# Mutations in an antibody Fv modelled against a glutaredoxin domain-containing protein

The target was a glutaredoxin domain-containing protein from Actinomycetes.

Target sequence: MSNVTIYATDWCPYCKALLRGLEGQEFDLIDVDQDEEAGEWVKSVNNGNRVVPTVLFSDGTHATNPPAAEVIAKLEALA

Starting Fv, numbered sequentially along each chain: VH: QVKLVQSGAEVKKPGASVKVSCKASGYNFGYDSVAWVRQAPGQGLEWIGEIALFFRRTNYAQKFQGRATMTADTSTSTVYMELSSLRSEDTAVYYCARIVLRGYRMDVWGQGTTVTVSS VL: DIQMTQSPSSLSASVGDRVTITCQASQDIDGGLNWYQQKPGKAPKLLIYYTSRLQSGVPSRFSGSGSGTDYTFTISSLQPEDIATYYCQQHYDIPSTFGGGTKVEIK

Predicted structure:
Amino acid sequence: MSNVTIYATDWCPYCKALLRGLEGQEFDLIDVDQDEEAGEWVKSVNNGNRVVPTVLFSDGTHATNPPAAEVIAKLEALA
Amino acid sequence: QVKLVQSGAEVKKPGASVKVSCKASGYNFGYDSVAWVRQAPGQGLEWIGEIALFFRRTNYAQKFQGRATMTADTSTSTVYMELSSLRSEDTAVYYCARIVLRGYRMDVWGQGTTVTVSS
Amino acid sequence: DIQMTQSPSSLSASVGDRVTITCQASQDIDGGLNWYQQKPGKAPKLLIYYTSRLQSGVPSRFSGSGSGTDYTFTISSLQPEDIATYYCQQHYDIPSTFGGGTKVEIK
Repeated sequence: MSNVTIYATDWCPYCKALLRGLEGQEFDLIDVDQDEEAGEWVKSVNNGNRVVPTVLFSDGTHATNPPAAEVIAKLEALA
Repeated sequence: QVKLVQSGAEVKKPGASVKVSCKASGYNFGYDSVAWVRQAPGQGLEWIGEIALFFRRTNYAQKFQGRATMTADTSTSTVYMELSSLRSEDTAVYYCARIVLRGYRMDVWGQGTTVTVSS
Repeated sequence: DIQMTQSPSSLSASVGDRVTITCQASQDIDGGLNWYQQKPGKAPKLLIYYTSRLQSGVPSRFSGSGSGTDYTFTISSLQPEDIATYYCQQHYDIPSTFGGGTKVEIK
């Protein structure tokens, strides 16, 4: 169980950059191309657009295409 | 202890197919991807494609589209690469390598499989 | 496809010398560049990933730098065991592509 879920797709440059920046961090990963409900949730928090990466935190907040430093800072606050 | 072990050398005639196996051990097989890279004698490294196990996709360099097929058997932790319609220029050492999902690097390589295509 | 132009194609240096190898990408790859070492008859070995991150177990004399299209690999003090061919690789956009390689020898 992690404090953060990353919604991503294969070969998405921003997704790859985020995952590289989160090396050493605990997170869950969802492929929005394999999970219809995840894709719908991503659209629901992005004005109907399927934007990746989108990040969901355990406190229910979310961020769209955040830099890795922002995700790490939030994870430290949730710890 | 992460290890990739490939099948043995193959000698094929032009027009045949070859299927190379790559057995993984020592890590969560279904998470990281496996790339296939070849090297012709005296030449550099050429990326053929990958099987992205987490994303359940195969991605091929355009040069190999239609000739290369990559599959996986999760029950045996084994990946396969099949190359059809072989020609002499397909003579090479074929490597599999793990692509670490959380850093996009080929950190562990198989020992290589020599495929020789000759009439 | 993103072409990787690696130079020089070969070089010869003395033990203790600083060795520098460059790769130029045909378009911006945003740091998505790895470096591999290959000794004759062996599989490649990862040294550096994402431009400058040292792979676990790799000696600190190896380093990488760069941005955009221009990337550099450095051996700060060449050792006898560093005789090998070195390759850059972009893993930014599909298909992944390698540089042509640099053969490093001891004179």

All structures and outcomes described here were predicted by computation, and none was checked by experiment.

## Heavy-chain L101G/light-chain G32N

The variant combining heavy-chain L101G with light-chain G32N ranked worse than the starting design, which served as the first reference. Heavy-chain L101, in CDR-H3, had rested against target L29, while light-chain G32, in CDR-L1, had only grazed target R20. The variant could not be placed reliably on the target, so its contacts were unknown. Glycine removes a hydrophobic side chain and loosens the backbone, and asparagine adds bulk where there was none. Either change might have been responsible, and neither was kept.

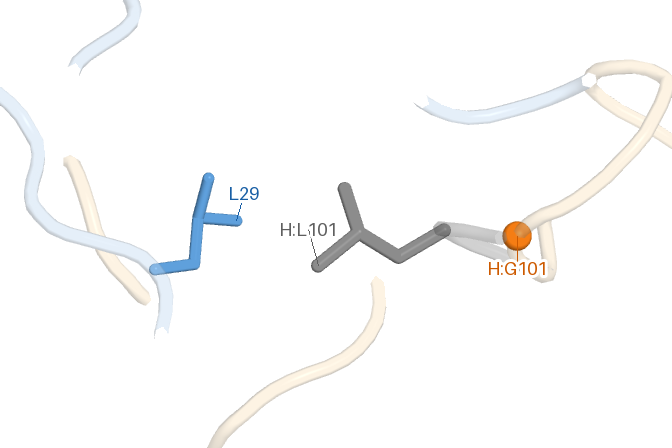
Heavy-chain L101G is shown near target L29, with the variant overlaid on the earlier pose, the old side chain in gray, the new in orange and target residues in blue. The close-ups each come from a single predicted structure, whose polar contacts are dashed; only those that persist from model to model count as bonds in the text.

## Heavy-chain R102Y/light-chain D93N

The predicted effect of heavy-chain R102Y/light-chain D93N was negative. In the reference, heavy-chain R102 of CDR-H3 hydrogen-bonded to the backbone of target Q25 and F27 and lay against F27. Light-chain D93, in CDR-L3, made only marginal contact with target W11. No dependable pose emerged for the variant. A rigid tyrosine ring may have been unable to reproduce those backbone bonds, although the light-chain mutation could also have contributed.

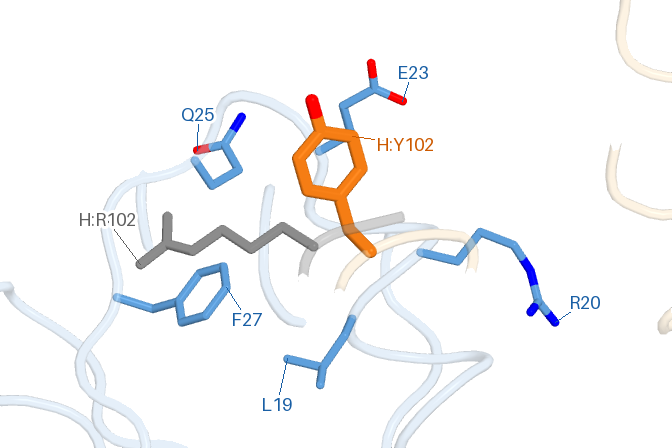
Heavy-chain R102Y is shown with target L19, R20, E23, Q25 and F27.

## Heavy-chain F55N/light-chain H91S

Heavy-chain F55N/light-chain H91S was inferior to the reference by the score. Heavy-chain F55, in CDR-H2, had covered target T9, D10 and D31 and formed a backbone hydrogen bond with Q34. Light-chain H91, in CDR-L3, had contacted target W11 and hydrogen-bonded to K16. With both rings replaced by small polar groups, the model gave no trustworthy arrangement of the complex. Lost contact surface was a plausible cause, and the starting design remained the reference.

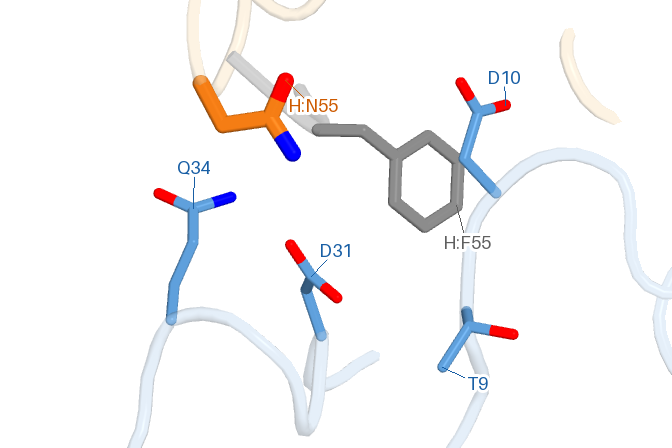
Heavy-chain F55N, overlaid on the earlier pose, is shown with target T9, D10, D31 and Q34.

## Light-chain H91D/I94T

Light-chain H91D/I94T ranked better and became the reference. Both residues lay in CDR-L3 and had leaned on target W11, with H91 also bonding to target K16. The new aspartate instead formed a salt bridge with target R20, while the threonine had no persistent partner. Heavy-chain Y104 also gained a backbone hydrogen bond with R20.

An acidic residue suited this part of the target, where K16 and R20 project from the same face of a helix. Charge pairing may therefore have outweighed the lost W11 contacts, but the gain could not be assigned to either mutation alone.

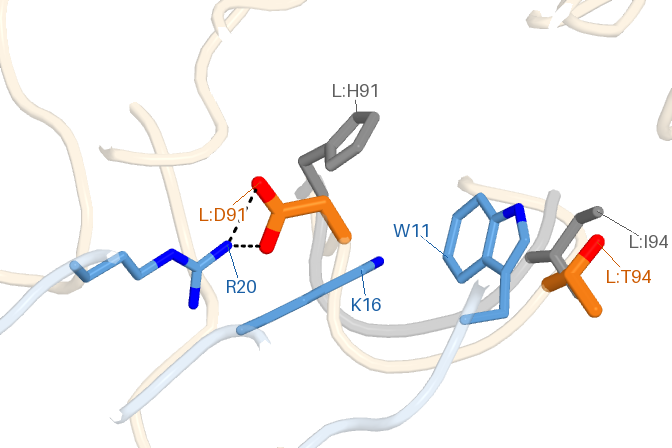
Light-chain H91D/I94T is shown with target W11, K16 and R20.

## Heavy-chain R102N

Heavy-chain R102N had a positive predicted effect and was carried forward. Where arginine had bonded to the backbone of target Q25 and F27, asparagine bonded to that of G24 and Q25, and it preserved the contact with F27. Elsewhere, heavy-chain Y31 came to lie against target L29 and heavy-chain F54 against target I30, while heavy-chain L101 drew back from L29.

Exposed backbone in a loop offers hydrogen-bonding partners without requiring a charge. The short amide probably satisfied them while letting neighbouring binder loops settle against the target strand, which a bulky residue such as tyrosine might not have allowed.

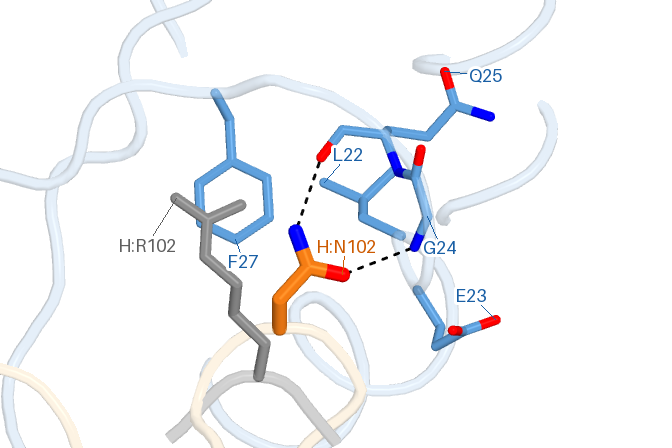
Heavy-chain R102N is shown with target L22, E23, G24, Q25 and F27.

## Heavy-chain L101I

Heavy-chain L101I ranked worse and was discarded. The leucine in the reference only skimmed target L19, F27 and L29, whereas isoleucine pressed against all three. Heavy-chain R57 also gained a salt bridge with target D10, but heavy-chain Y104 lost its contact with target L19. Isoleucine branches close to the backbone and may have filled this hydrophobic patch at its neighbour's expense. Closer contact at one position did not make a better interface overall.

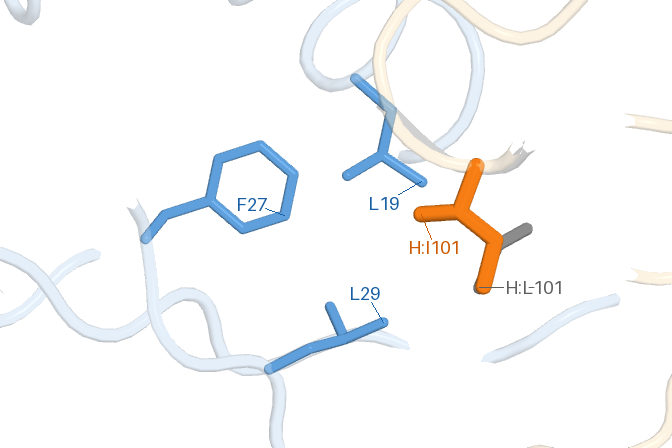
Heavy-chain L101I is shown with target L19, F27 and L29.

## Heavy-chain L101I/light-chain Y92E

Pairing heavy-chain L101I with light-chain Y92E gave a variant inferior by the score. Here the isoleucine made firm contact only with target L29. In CDR-L3, light-chain Y92 had lain against target P13, and glutamate exchanged this contact for a salt bridge with target R20. Light-chain R53 gained another with target E23.

However, heavy-chain N102 lost its hydrogen bond to the backbone of target G24, and heavy-chain G103 lost its main-chain bond to target L19. The added charge pairs apparently did not compensate for a less well anchored CDR-H3. Since L101I was unfavourable alone, the contribution of Y92E was unclear.

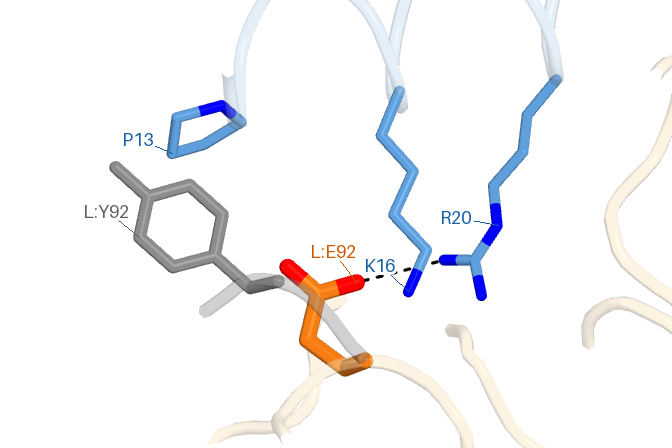
Light-chain Y92E is shown with target P13, K16 and R20.

## Heavy-chain G103A/light-chain T94I

The predicted effect of heavy-chain G103A/light-chain T94I was strongly negative. In the reference, heavy-chain G103 of CDR-H3 made a backbone-to-backbone hydrogen bond with target L19, and light-chain T94 had by then acquired a hydrogen bond to target K16. The model could not position the variant with confidence. Even a methyl group may obstruct such a close main-chain approach, and isoleucine lacks the threonine hydroxyl, so both mutations offered plausible explanations.

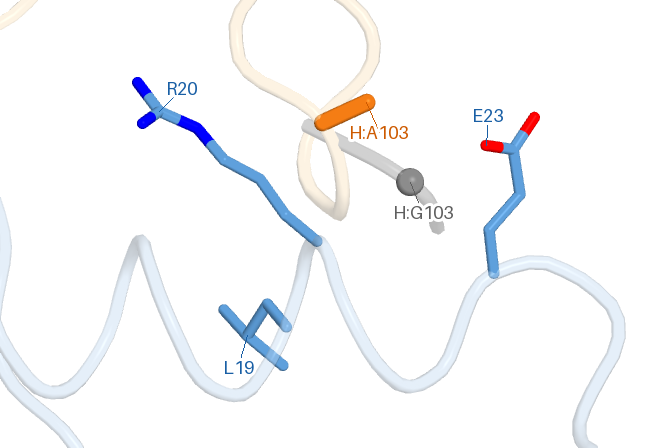
Heavy-chain G103A is shown with target L19, R20 and E23.

## Light-chain Y92E/D93G

Light-chain Y92E/D93G ranked worse than the reference. Glutamate again gave up the tyrosine's contact with target P13 to pair with R20. Light-chain D93 had brushed target P13 and K16, and the glycine made no lasting contact. Salt bridges appeared between heavy-chain R57 and target D10 and between light-chain R53 and target E23. Against these gains, heavy-chain N102 and G103 lost their bonds to the backbone of target G24, Q25 and L19. This recurrence suggested that drawing light-chain position 92 toward R20 disturbed the seating of CDR-H3.

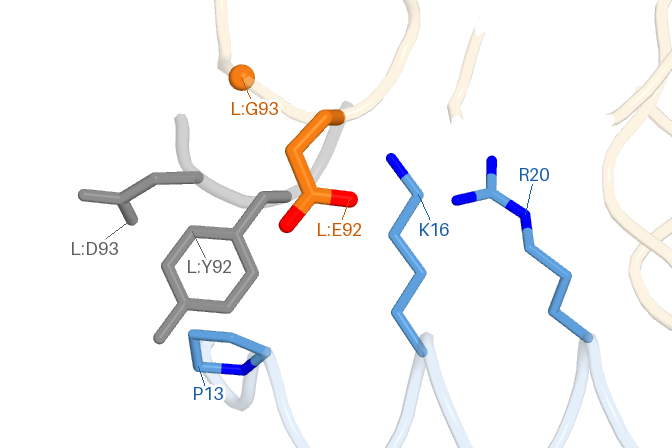
Light-chain Y92E/D93G is shown with target P13, K16 and R20.

## Heavy-chain I99V/light-chain Y92E

For heavy-chain I99V/light-chain Y92E, the predicted effect was negative. Neither isoleucine nor valine at this CDR-H3 position engaged the target consistently. The glutamate left target P13, paired with R20 and added a backbone hydrogen bond with K16. Heavy-chain L101 regained target L29, and light-chain R53 paired with target E23. Yet heavy-chain N102 lost both bonds to the target backbone, and heavy-chain N59 lost its bond to target D10.

Y92E had now accompanied a decline with three different partners, each time with fewer N102 hydrogen bonds. This implicated the glutamate, although it was never examined alone.

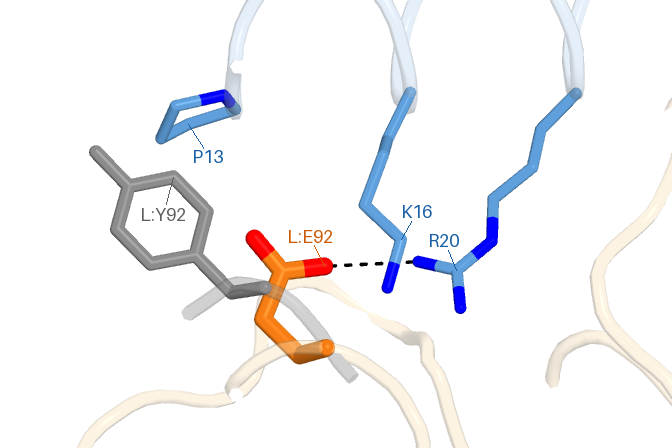
Light-chain Y92E is shown with target P13, K16 and R20.

## Heavy-chain Y31N

Heavy-chain Y31N ranked far worse. The tyrosine, in CDR-H1, had rested on target L29, whereas asparagine found no stable partner. A new salt bridge between heavy-chain R57 and target D10 did not offset the change. As a single mutation, it showed the importance of this position directly, most likely because a broad ring can shield an exposed leucine and a short polar amide cannot.

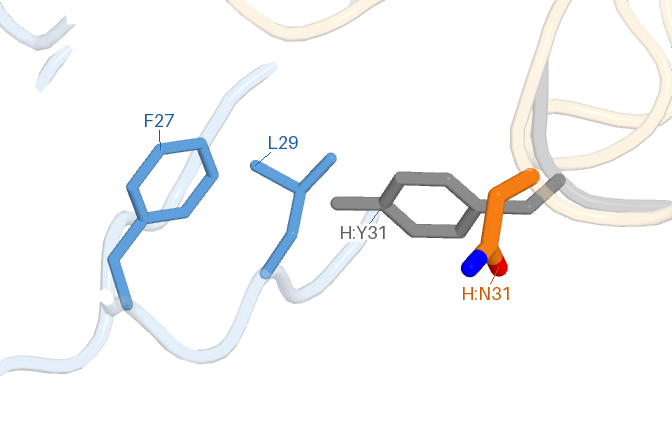
Heavy-chain Y31N is shown with target F27 and L29.

## Heavy-chain R57W/Y104L

Heavy-chain R57W/Y104L was markedly inferior by the score. In CDR-H2, R57 had only slight contact with target D10, while tryptophan lay against both D10 and W11. In CDR-H3, leucine retained the contacts of Y104 with target K16, L19 and R20 and added W11. Heavy-chain N59 lost its hydrogen bond to target D10.

These contacts did not readily explain so large a decline. Removing a positive charge beside an acidic loop may have mattered, as may removing an aromatic ring from beside lysine and arginine. Both mutations were dropped.

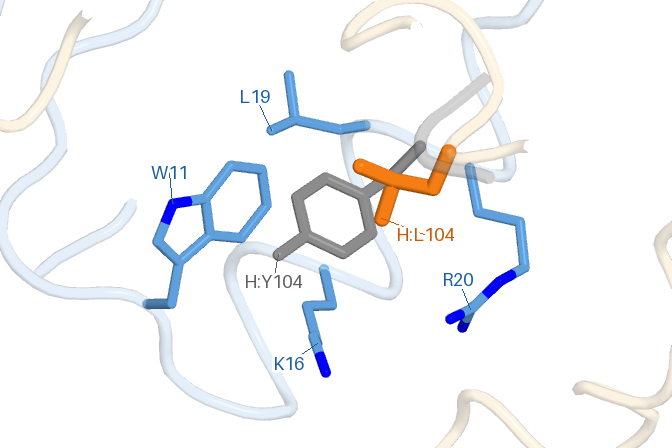
Heavy-chain Y104L is shown with target W11, K16, L19 and R20.

## Light-chain T51A/D93G

Light-chain T51A/D93G was superior by the score and became the reference. Position 51, in CDR-L2, had no sustained target contact before or after mutation. At position 93, an aspartate that had merely grazed target P13 and K16 gave way to a glycine with a backbone hydrogen bond to K16. Heavy-chain R57 paired with target D10, and light-chain R53 with target E23.

Glycine may have let CDR-L3 adopt a shape suited to K16, provided Y92 remained, since the bond had not formed alongside Y92E. An indirect contribution from T51A could not be excluded. The two salt bridges had also appeared in inferior variants and were unlikely to explain the gain by themselves.

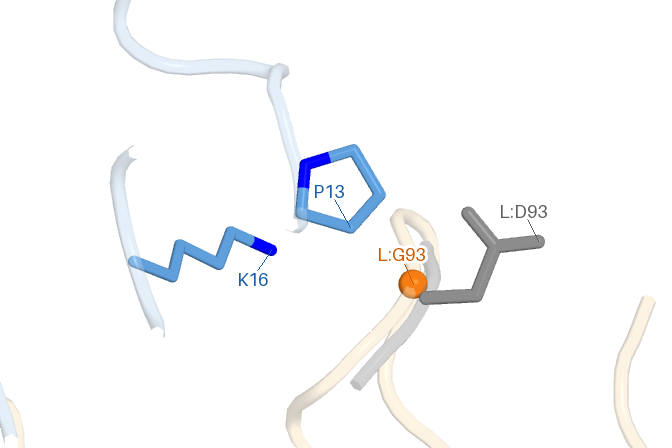
Light-chain D93G is shown with target P13 and K16.

## Light-chain Y49R/Y92A

Light-chain Y49R/Y92A had a large negative predicted effect. The framework residue Y49 had lain against target E23 and hydrogen-bonded to it, and arginine kept the contact while forming a salt bridge. Alanine at position 92 lost the tyrosine's hold on target P13, barely reaching P13, K16 and R20.

Light-chain D91 gained a salt bridge with target K16, and heavy-chain L101 returned to target L29. In CDR-H2, however, heavy-chain A52, F55 and R57 lost contacts with target D10, L29 and D31, respectively. These distant changes suggested a shift of the whole Fv. The result was consistent with a need for a ring against P13, although Y49R might have shared the responsibility.

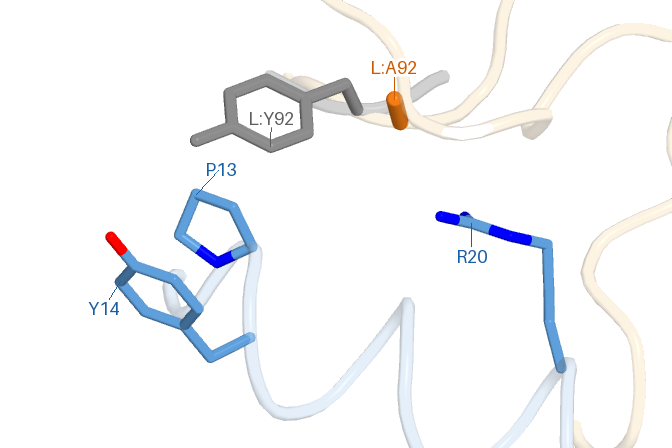
Light-chain Y92A is shown with target P13, Y14 and R20.

## Heavy-chain I99V/light-chain T94I

The heavy-chain I99V/light-chain T94I variant ranked much worse than the reference. Heavy-chain position 99 again stayed clear of the target. Light-chain I94 recovered its original contact with target W11 but gave up the threonine's hydrogen bond to K16. Heavy-chain L101 gained target L29 while heavy-chain Y31 lost it, and heavy-chain A52 and E50 moved away from target D10.

Even relieving the like-charge approach of E50 to D10 did not rescue the variant. Both reversions to I94 had accompanied large declines, suggesting that a small polar residue suited this site, although an internal effect of I99V remained possible.

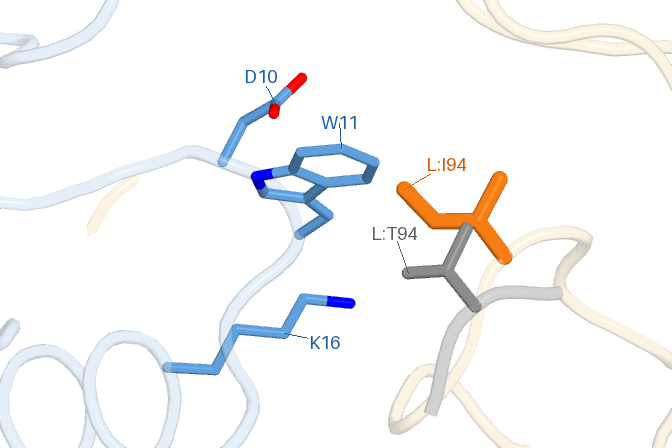
Light-chain T94I is shown with target D10, W11 and K16.

## Heavy-chain F55M

Heavy-chain F55M was far inferior by the score. Methionine preserved the phenylalanine's contacts with target T9, D10, L29 and D31 and the backbone hydrogen bond with Q34, and it also reached A8. The losses lay elsewhere: heavy-chain Y31 left target L29, heavy-chain N102 left target F27, and light-chain G93 no longer bonded to target K16. The rigid ring may have set the orientation of the Fv in a way that a flexible side chain could not, which would also fit the result with F55N.

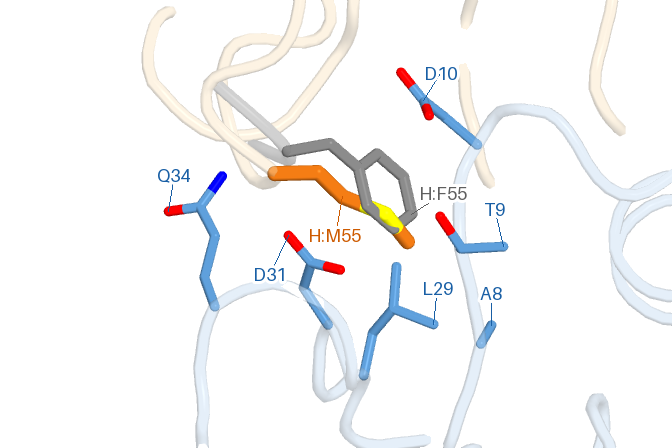
Heavy-chain F55M is shown with target A8, T9, D10, L29, D31 and Q34.

## The resulting design and the preferences of the target

The best design carried heavy-chain R102N and light-chain T51A/H91D/D93G/I94T. It ranked far better than the starting Fv, and its interface was predicted with moderate confidence.

Final Fv sequence: VH: QVKLVQSGAEVKKPGASVKVSCKASGYNFGYDSVAWVRQAPGQGLEWIGEIALFFRRTNYAQKFQGRATMTADTSTSTVYMELSSLRSEDTAVYYCARIVLNGYRMDVWGQGTTVTVSS VL: DIQMTQSPSSLSASVGDRVTITCQASQDIDGGLNWYQQKPGKAPKLLIYYASRLQSGVPSRFSGSGSGTDYTFTISSLQPEDIATYYCQQDYGTPSTFGGGTKVEIK

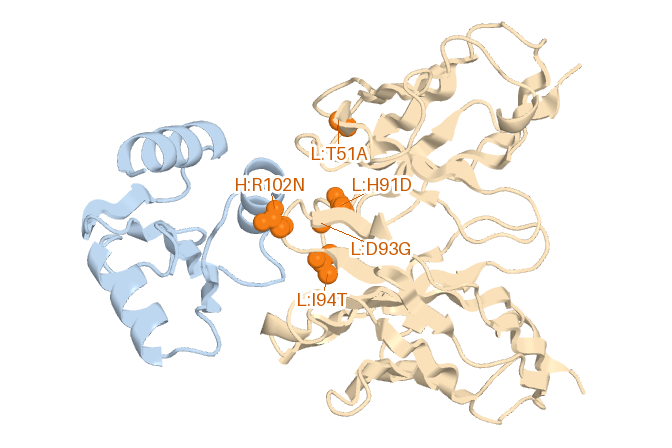
The whole final complex is shown with the target in pale blue, the binder in pale orange and the side chains that differ from the start as orange spheres.

The predictions favoured aromatic cover for the target strand around L29, with single mutations supporting heavy-chain Y31 and F55 most clearly. Beside it, the acidic target residues D10, D31 and D33 were met by the positive charge of heavy-chain R57. The backbone of target G24 and Q25 suited a short amide at heavy-chain 102, and that of target L19 was reached by a glycine at heavy-chain 103.

Along the target helix, the favoured arrangement placed heavy-chain Y104 over K16, L19 and R20 and light-chain Y92 against P13. An aspartate at light-chain 91 paired with R20, while light-chain G93 and T94 hydrogen-bonded to K16. Target E23 was held by light-chain Y49 and R53 and heavy-chain R105. These assignments rested on modelled contacts and paired mutations and were less certain.

The predictions argued against replacing the interface rings with small or flexible side chains, and against isoleucine at heavy-chain 101 or light-chain 94. They also disfavoured adding a salt bridge, as with glutamate at light-chain 92, when it came at the cost of the hydrogen bonds between CDR-H3 and the target backbone.